# Side chains at the interface of a minibinder and a DUF1249 protein

The surface that concerns us belongs to a DUF1249 domain-containing protein from Guyparkeria. In the models, the binder covered a patch made of loops, a little strand structure and a helical stretch rich in arginine. All the structures and binding effects I describe were calculated, and none was measured.

The target sequence: MNVNTGIPHYTEHDPFDQLMDLYEQNYILIRRLLGDLRRLTPGDEFTLGFQVIARVTERGRFTLELAFTDHAALDSQQQPVTLRVRIYLDARSAELHDPRHPAACLKADRTECNRARQSRNRLLQRWLLARLRRH

The starting minibinder, 94 residues long: PSDEILNFDSVEEEKEWLKELMKEDMAKIDTLSDEEKHRKMKEIAERAAEEARRRGLDVEVVDDDDLPEEDDDNILFIMDGGVAVPIVIRPKSN

A script chose the replacements. Each was made in the best design so far, which I call the incumbent, and judged against it. Replacements always refer to binder residues.

## p.Asp30Ala

We begin in the binder's first helix, where Asp30 became alanine. The starting design had no reliable placement on the target, so I cannot say what the aspartate touched. The replacement was predicted to be tolerated, with about the same standing, and the start remained the incumbent. Ala30 only grazed target Ser76 and Gln77.

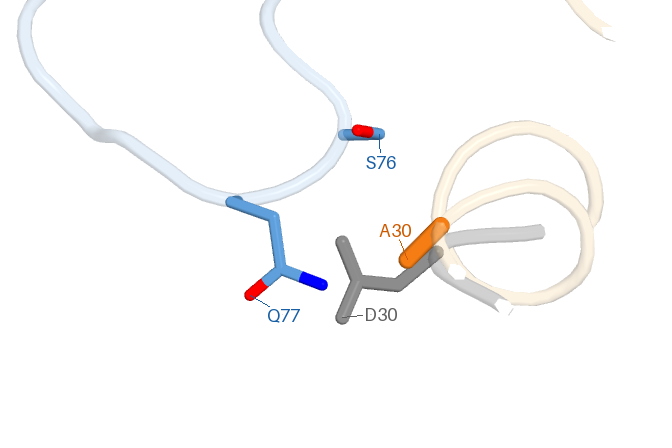
p.Asp30Ala, with the old side chain in gray, the new one in orange, and target Ser76 and Gln77 in blue. Dashes in these pictures mark polar contacts in a single prediction; the text goes by what most predictions agree on, which may be fewer bonds.

## p.Asp73Ile

Loop residue Asp73, whose contacts were equally uncertain, became isoleucine. This design was superior by the score and became the incumbent. Yet Ile73 made no consistent contact with the target, so its contacts do not explain the gain. Removing a charge from a very acidic loop may have acted indirectly.

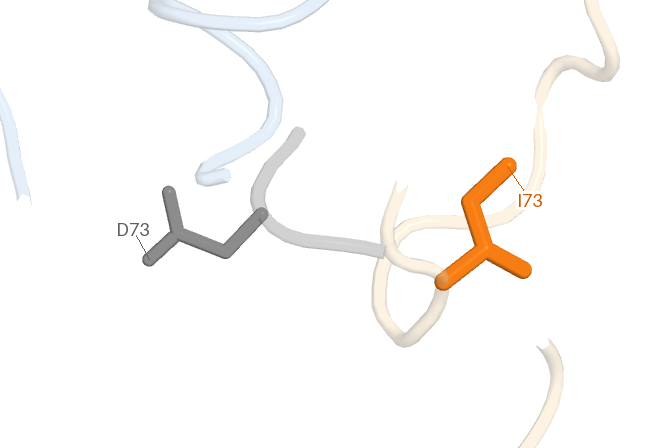
p.Asp73Ile, with the old binder laid onto the new pose and no target residue near enough to draw.

## p.Leu76Ala

In the binder's second strand, Leu76 rested against target Ala73. Shortening it to alanine gave a predicted loss, and leucine stayed. The variant could not be placed with confidence; presumably a methyl group offered too little nonpolar surface to hold the strand against the target loop.

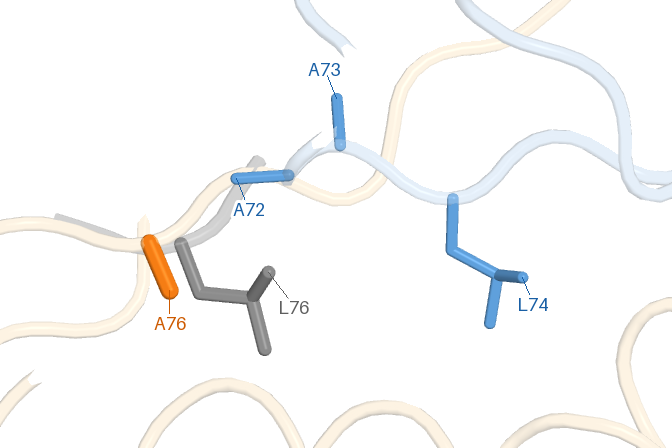
p.Leu76Ala beside target Ala72, Ala73 and Leu74.

## p.Ile78Tyr

Along the same strand, tyrosine replaced Ile78, which lay against target Leu74. The calculation strongly disfavored this design, and no dependable pose emerged. Isoleucine is compact and suits strands, so I suspect that a larger ring with a polar tip fitted poorly in its space.

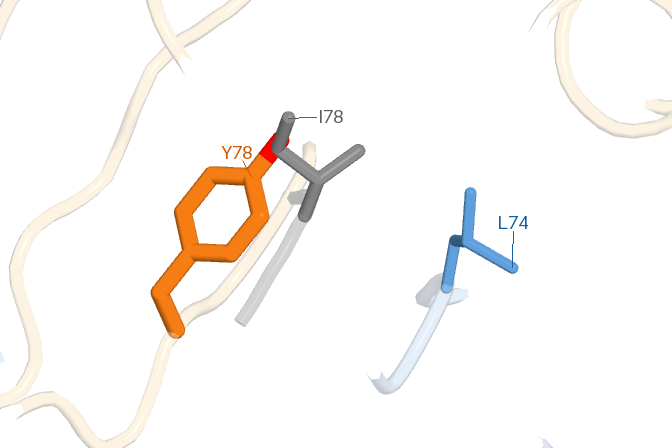
p.Ile78Tyr and target Leu74, with the variant laid onto the earlier design's pose.

## p.Asp80Leu

Asp80, also in that strand, touched target Ser76 and formed a hydrogen bond with it. With leucine there, the design was a far poorer predicted binder, and its position on the target was uncertain. Leucine branches much as aspartate does, but its side chain cannot accept a hydrogen bond, which may explain the cost.

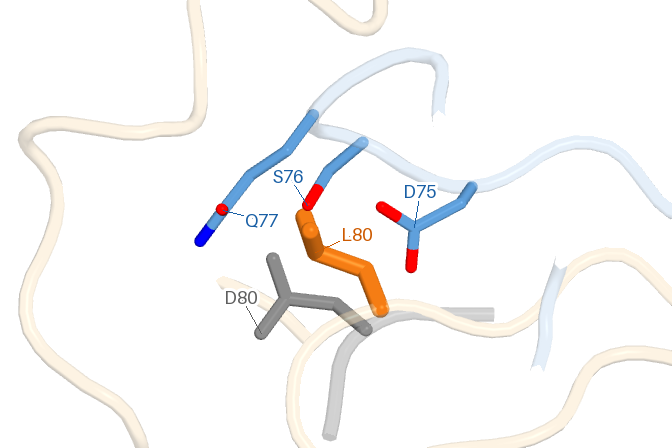
p.Asp80Leu laid onto the earlier design's pose, with target Asp75, Ser76 and Gln77.

## p.Lys19Phe

Back in the first helix, Lys19 hydrogen-bonded to the backbone of target His71 and Ala72 and leaned on target Ala72 and Leu74. Replacing it with phenylalanine was predicted to be damaging. No trustworthy pose resulted, perhaps because the ring could not supply the hydrogen bonds that lysine's amino group had donated.

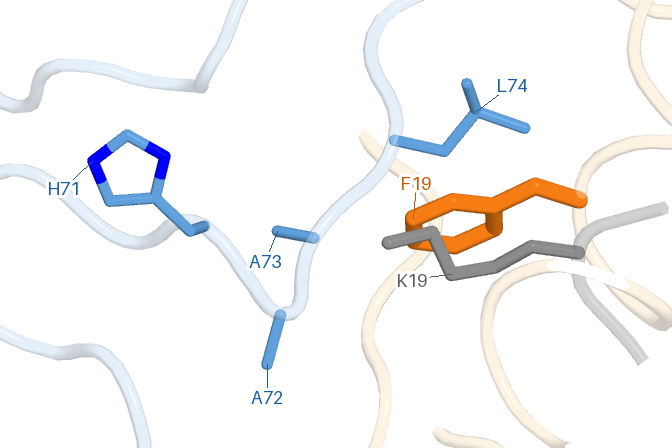
p.Lys19Phe with target His71, Ala72, Ala73 and Leu74.

## p.Asp80Lys

This design put lysine in place of Asp80, the hydrogen-bond partner of target Ser76. The predicted loss was large, and the binder had no convincing placement. Neither lysine nor leucine has aspartate's short, accepting carboxylate, suggesting that this group mattered. The incumbent still carried only p.Asp73Ile.

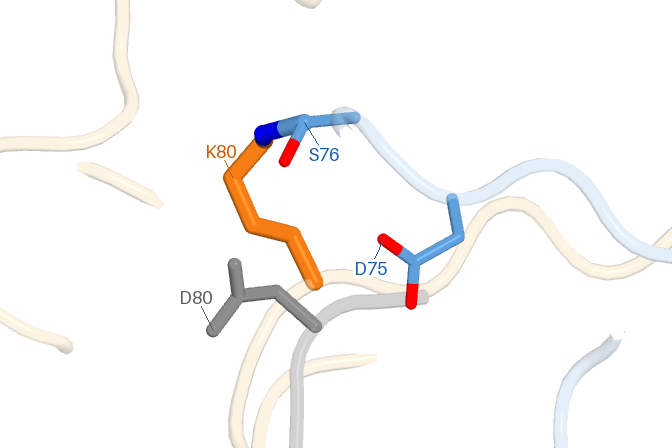
p.Asp80Lys near target Asp75 and Ser76.

## p.Asp64Trp

Now consider loop residue Asp64, which lay against target Arg126 and hydrogen-bonded to it through the binder's backbone. The design with tryptophan here was inferior by the score. Trp64 still touched the arginine, but the hydrogen bond was absent. Its bulk may have shifted the loop.

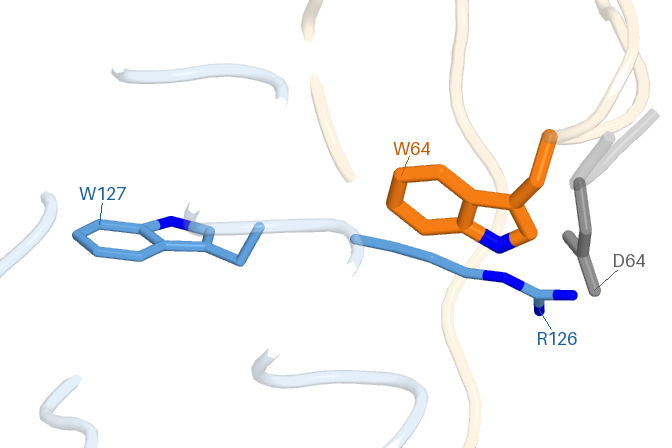
p.Asp64Trp with target Arg126 and Trp127, the old binder laid onto the new pose.

## p.Asp64Pro

The same aspartate, with its backbone bond to target Arg126, was then replaced by proline. The calculation disfavored the design and gave it no reliable pose. Proline restricts the backbone, and it may have denied the loop a shape suited to meeting the arginine.

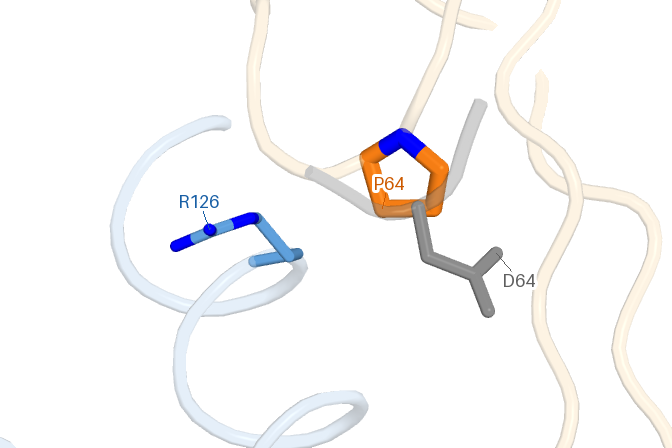
p.Asp64Pro beside target Arg126.

## p.Asp64Val

Valine was next to replace Asp64 against target Arg126. The result was a predicted gain, and Val64 joined Ile73 in the incumbent.

Valine kept both the packing and the backbone hydrogen bond. Elsewhere, the backbone of binder Lys23 bonded to target Gln78, binder Met26 met target Asp75, and binder Asp30 hydrogen-bonded to target Ser76. In exchange, binder Ile78 lost contact with target Leu74, and binder Met79 lost a backbone bond to target Ser76. My reading is that a small nonpolar side chain suited the arginine's hydrocarbon stem, without tryptophan's bulk or proline's constraint.

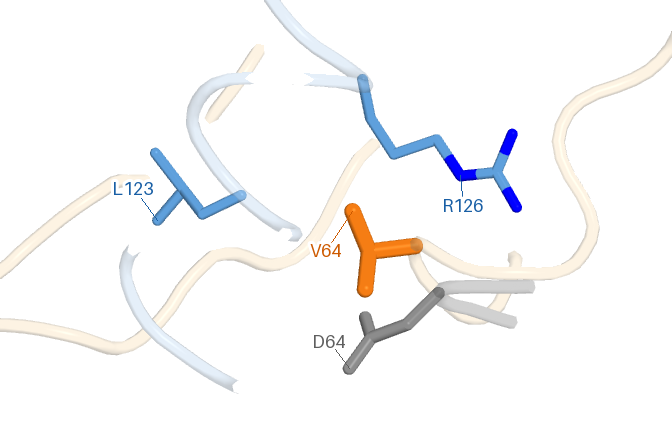
p.Asp64Val with target Leu123 and Arg126.

## p.Lys15Ile

Lys15, in the first helix, only brushed target Ala72. Isoleucine there made a better predicted binder, which became the incumbent.

Ile15 settled against that alanine, plausibly a better match for its methyl group than a flexible, charged chain. Binder Leu67 and Leu76 gained packing with target Ala130 and Ala73, respectively, and the backbone of binder Ile75 bonded to target Arg131. Meanwhile, binder Lys19 let go of target Ala72, and binder Met26 of target Ser76.

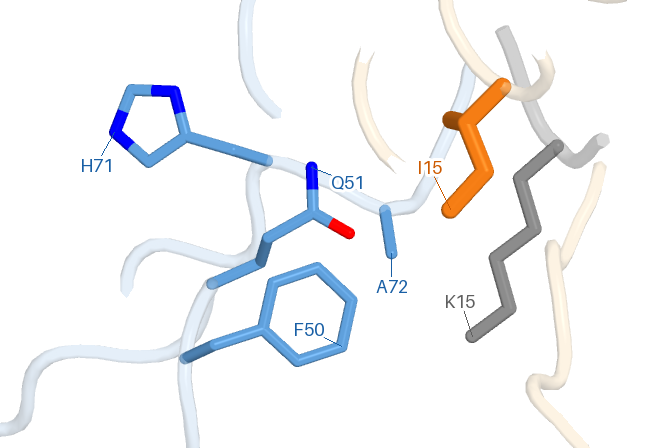
p.Lys15Ile with target Phe50, Gln51, His71 and Ala72.

## p.Leu76Glu

Strand residue Leu76, now resting on target Ala72 and Ala73, became glutamate. This was predicted to be severely damaging.

Glu76 formed salt bridges with target Arg131 and Arg134, and other contacts appeared, including a salt bridge from binder Asp34 to target Arg100. But the new carboxylate also sat near the like charge of target Asp70. Binder Phe77 lost its backbone bond to target Ala72 and its packing with target Arg131, and binder Leu67 left target Ala130. Notice that the added salt bridges apparently could not pay for the repulsion and the disturbed fit.

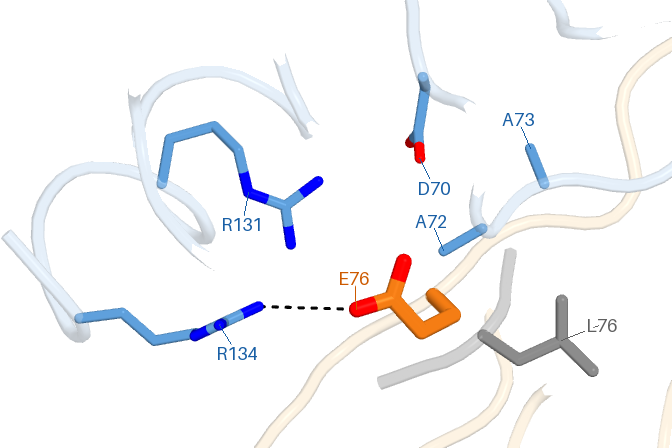
p.Leu76Glu among target Asp70, Ala72, Ala73, Arg131 and Arg134.

## p.Val64Asp

In this incumbent, Val64 simply lay against target Arg126. Returning it to aspartate was inferior by the score, so valine stayed.

Asp64 made a backbone hydrogen bond to the arginine but did not pack against it. Binder Lys19 regained its contacts with target Ala72, while binder Ile15 and Phe77 lost theirs. Valine had now been preferred in two backgrounds, which suggests that the backbone bond was not the deciding feature.

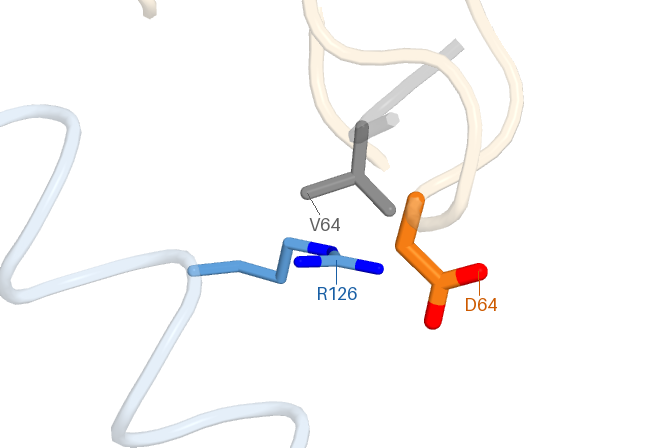
p.Val64Asp next to target Arg126.

## p.Phe77Tyr

Phe77, in the second strand, paired its backbone with target Ala72 and Leu74 and nestled against target Trp127, Ala130 and Arg131. Tyrosine added just a hydroxyl. The outcome was a large predicted loss.

Of those contacts, Tyr77 kept only the bond to target Leu74 and the packing with target Trp127. Binder Leu67 also lost target Ala130, and binder Ile75 its bond to target Arg131, although binder Lys19 gained one to target Ala73. The site probably had little room for a hydroxyl, which is also costly to bury without a partner.

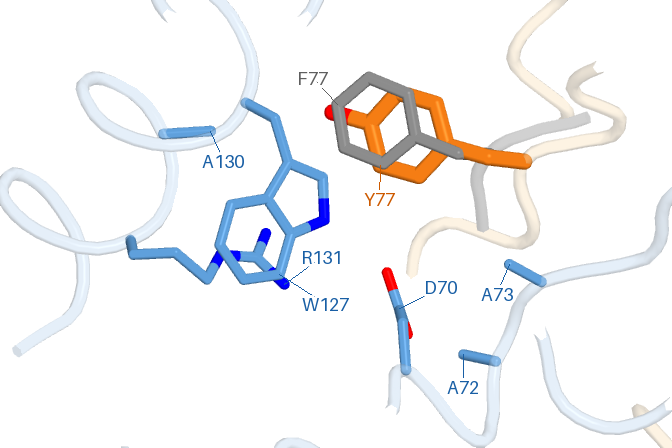
p.Phe77Tyr with target Asp70, Ala72, Ala73, Trp127, Ala130 and Arg131.

## p.Asp30Glu

By now, helix residue Asp30 hydrogen-bonded to target Ser76 and Gln77 and formed a salt bridge with target Arg100. Lengthening it to glutamate was about neutral by the score, and the incumbent stood. Glu30 merely skimmed the serine and glutamine, without the salt bridge. As the earlier alanine also hinted, these polar contacts may have been worth little, perhaps because water competes for them.

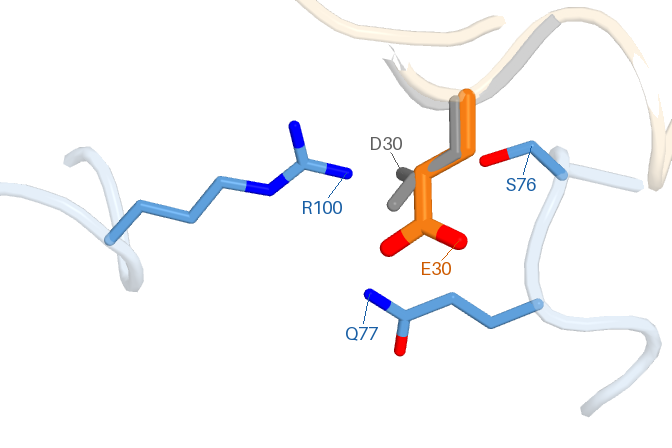
p.Asp30Glu near target Ser76, Gln77 and Arg100.

## p.Glu24Gln

Glu24, in the same helix, had no lasting contact with the target. Glutamine was predicted to be tolerated, with no clear gain, and was not carried forward. It too stayed clear of the target, which probably explains the indifference, despite shifts elsewhere such as binder Leu67 leaving target Ala130.

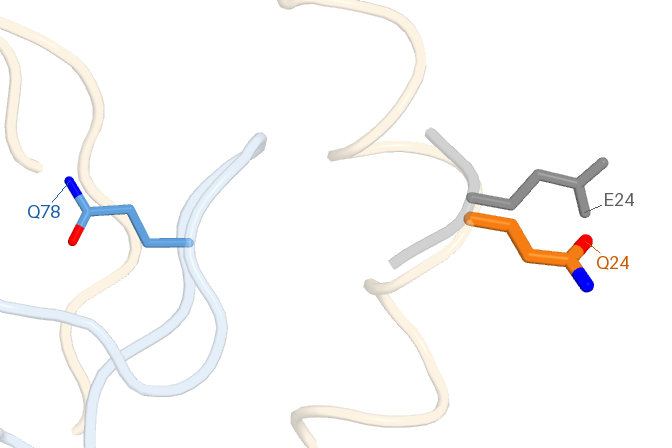
p.Glu24Gln shown with target Gln78.

## p.Asp65Glu

Loop residue Asp65, which formed a salt bridge with target Arg126, became glutamate. The calculation disfavored this design, and aspartate stayed. The salt bridge survived, and binder Asp80 was no longer close to the like charge of target Asp75, so the contacts leave the loss unexplained.

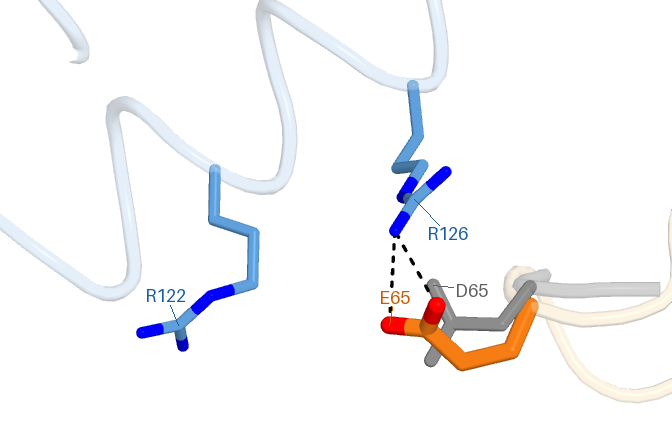
p.Asp65Glu with target Arg122 and Arg126.

## p.Lys15Ile, p.Asp64Val and p.Asp73Ile together

The best design of the series carried these three replacements. It was a far better predicted binder than the start, and its interface was modelled with confidence.

Its sequence: PSDEILNFDSVEEEIEWLKELMKEDMAKIDTLSDEEKHRKMKEIAERAAEEARRRGLDVEVVDVDDLPEEDDINILFIMDGGVAVPIVIRPKSN

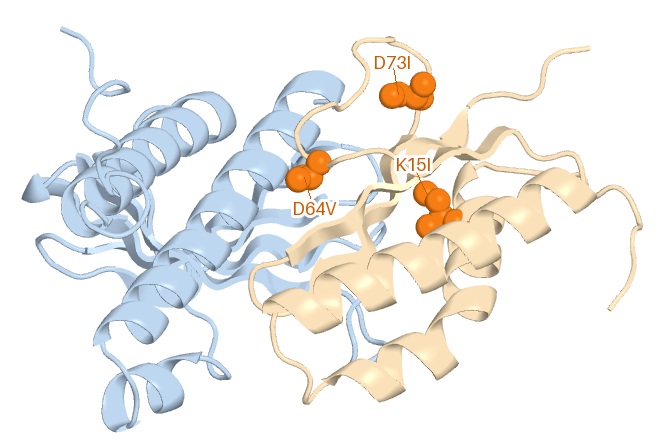
The whole final complex, with the target in pale blue, the binder in pale orange, and the side chains that differ from the start as orange spheres.

So what did this target want? The predictions favored a binder strand whose backbone paired with target Ala72 and Leu74. On that strand they preferred nonpolar Leu76 and Ile78 against the target loop, Phe77 against the target helix, and the carboxylate of Asp80 at target Ser76. Binder Met79 touched target Val81, Leu123 and Trp127, but was never varied.

In the binder's helix, they favored nonpolar Ile15 at target Ala72 and a hydrogen-bond donor, Lys19, reaching the target backbone; positions 24 and 30 tolerated what was tried. In the binder's loop, they favored compact Val64 and short, acidic Asp65 at target Arg126, along with Ile73, whose benefit remained unexplained.

The binder changes to avoid, by these predictions, were a hydroxyl-bearing ring at 77 or 78, a charge or truncation like those tried at 76, and loss of the carboxylate at 80. Phenylalanine at 19, tryptophan or proline at 64, and a longer acid at 65 were also disfavored. Around the strand, the calculation appeared to value close nonpolar fit and intact backbone pairing above extra salt bridges.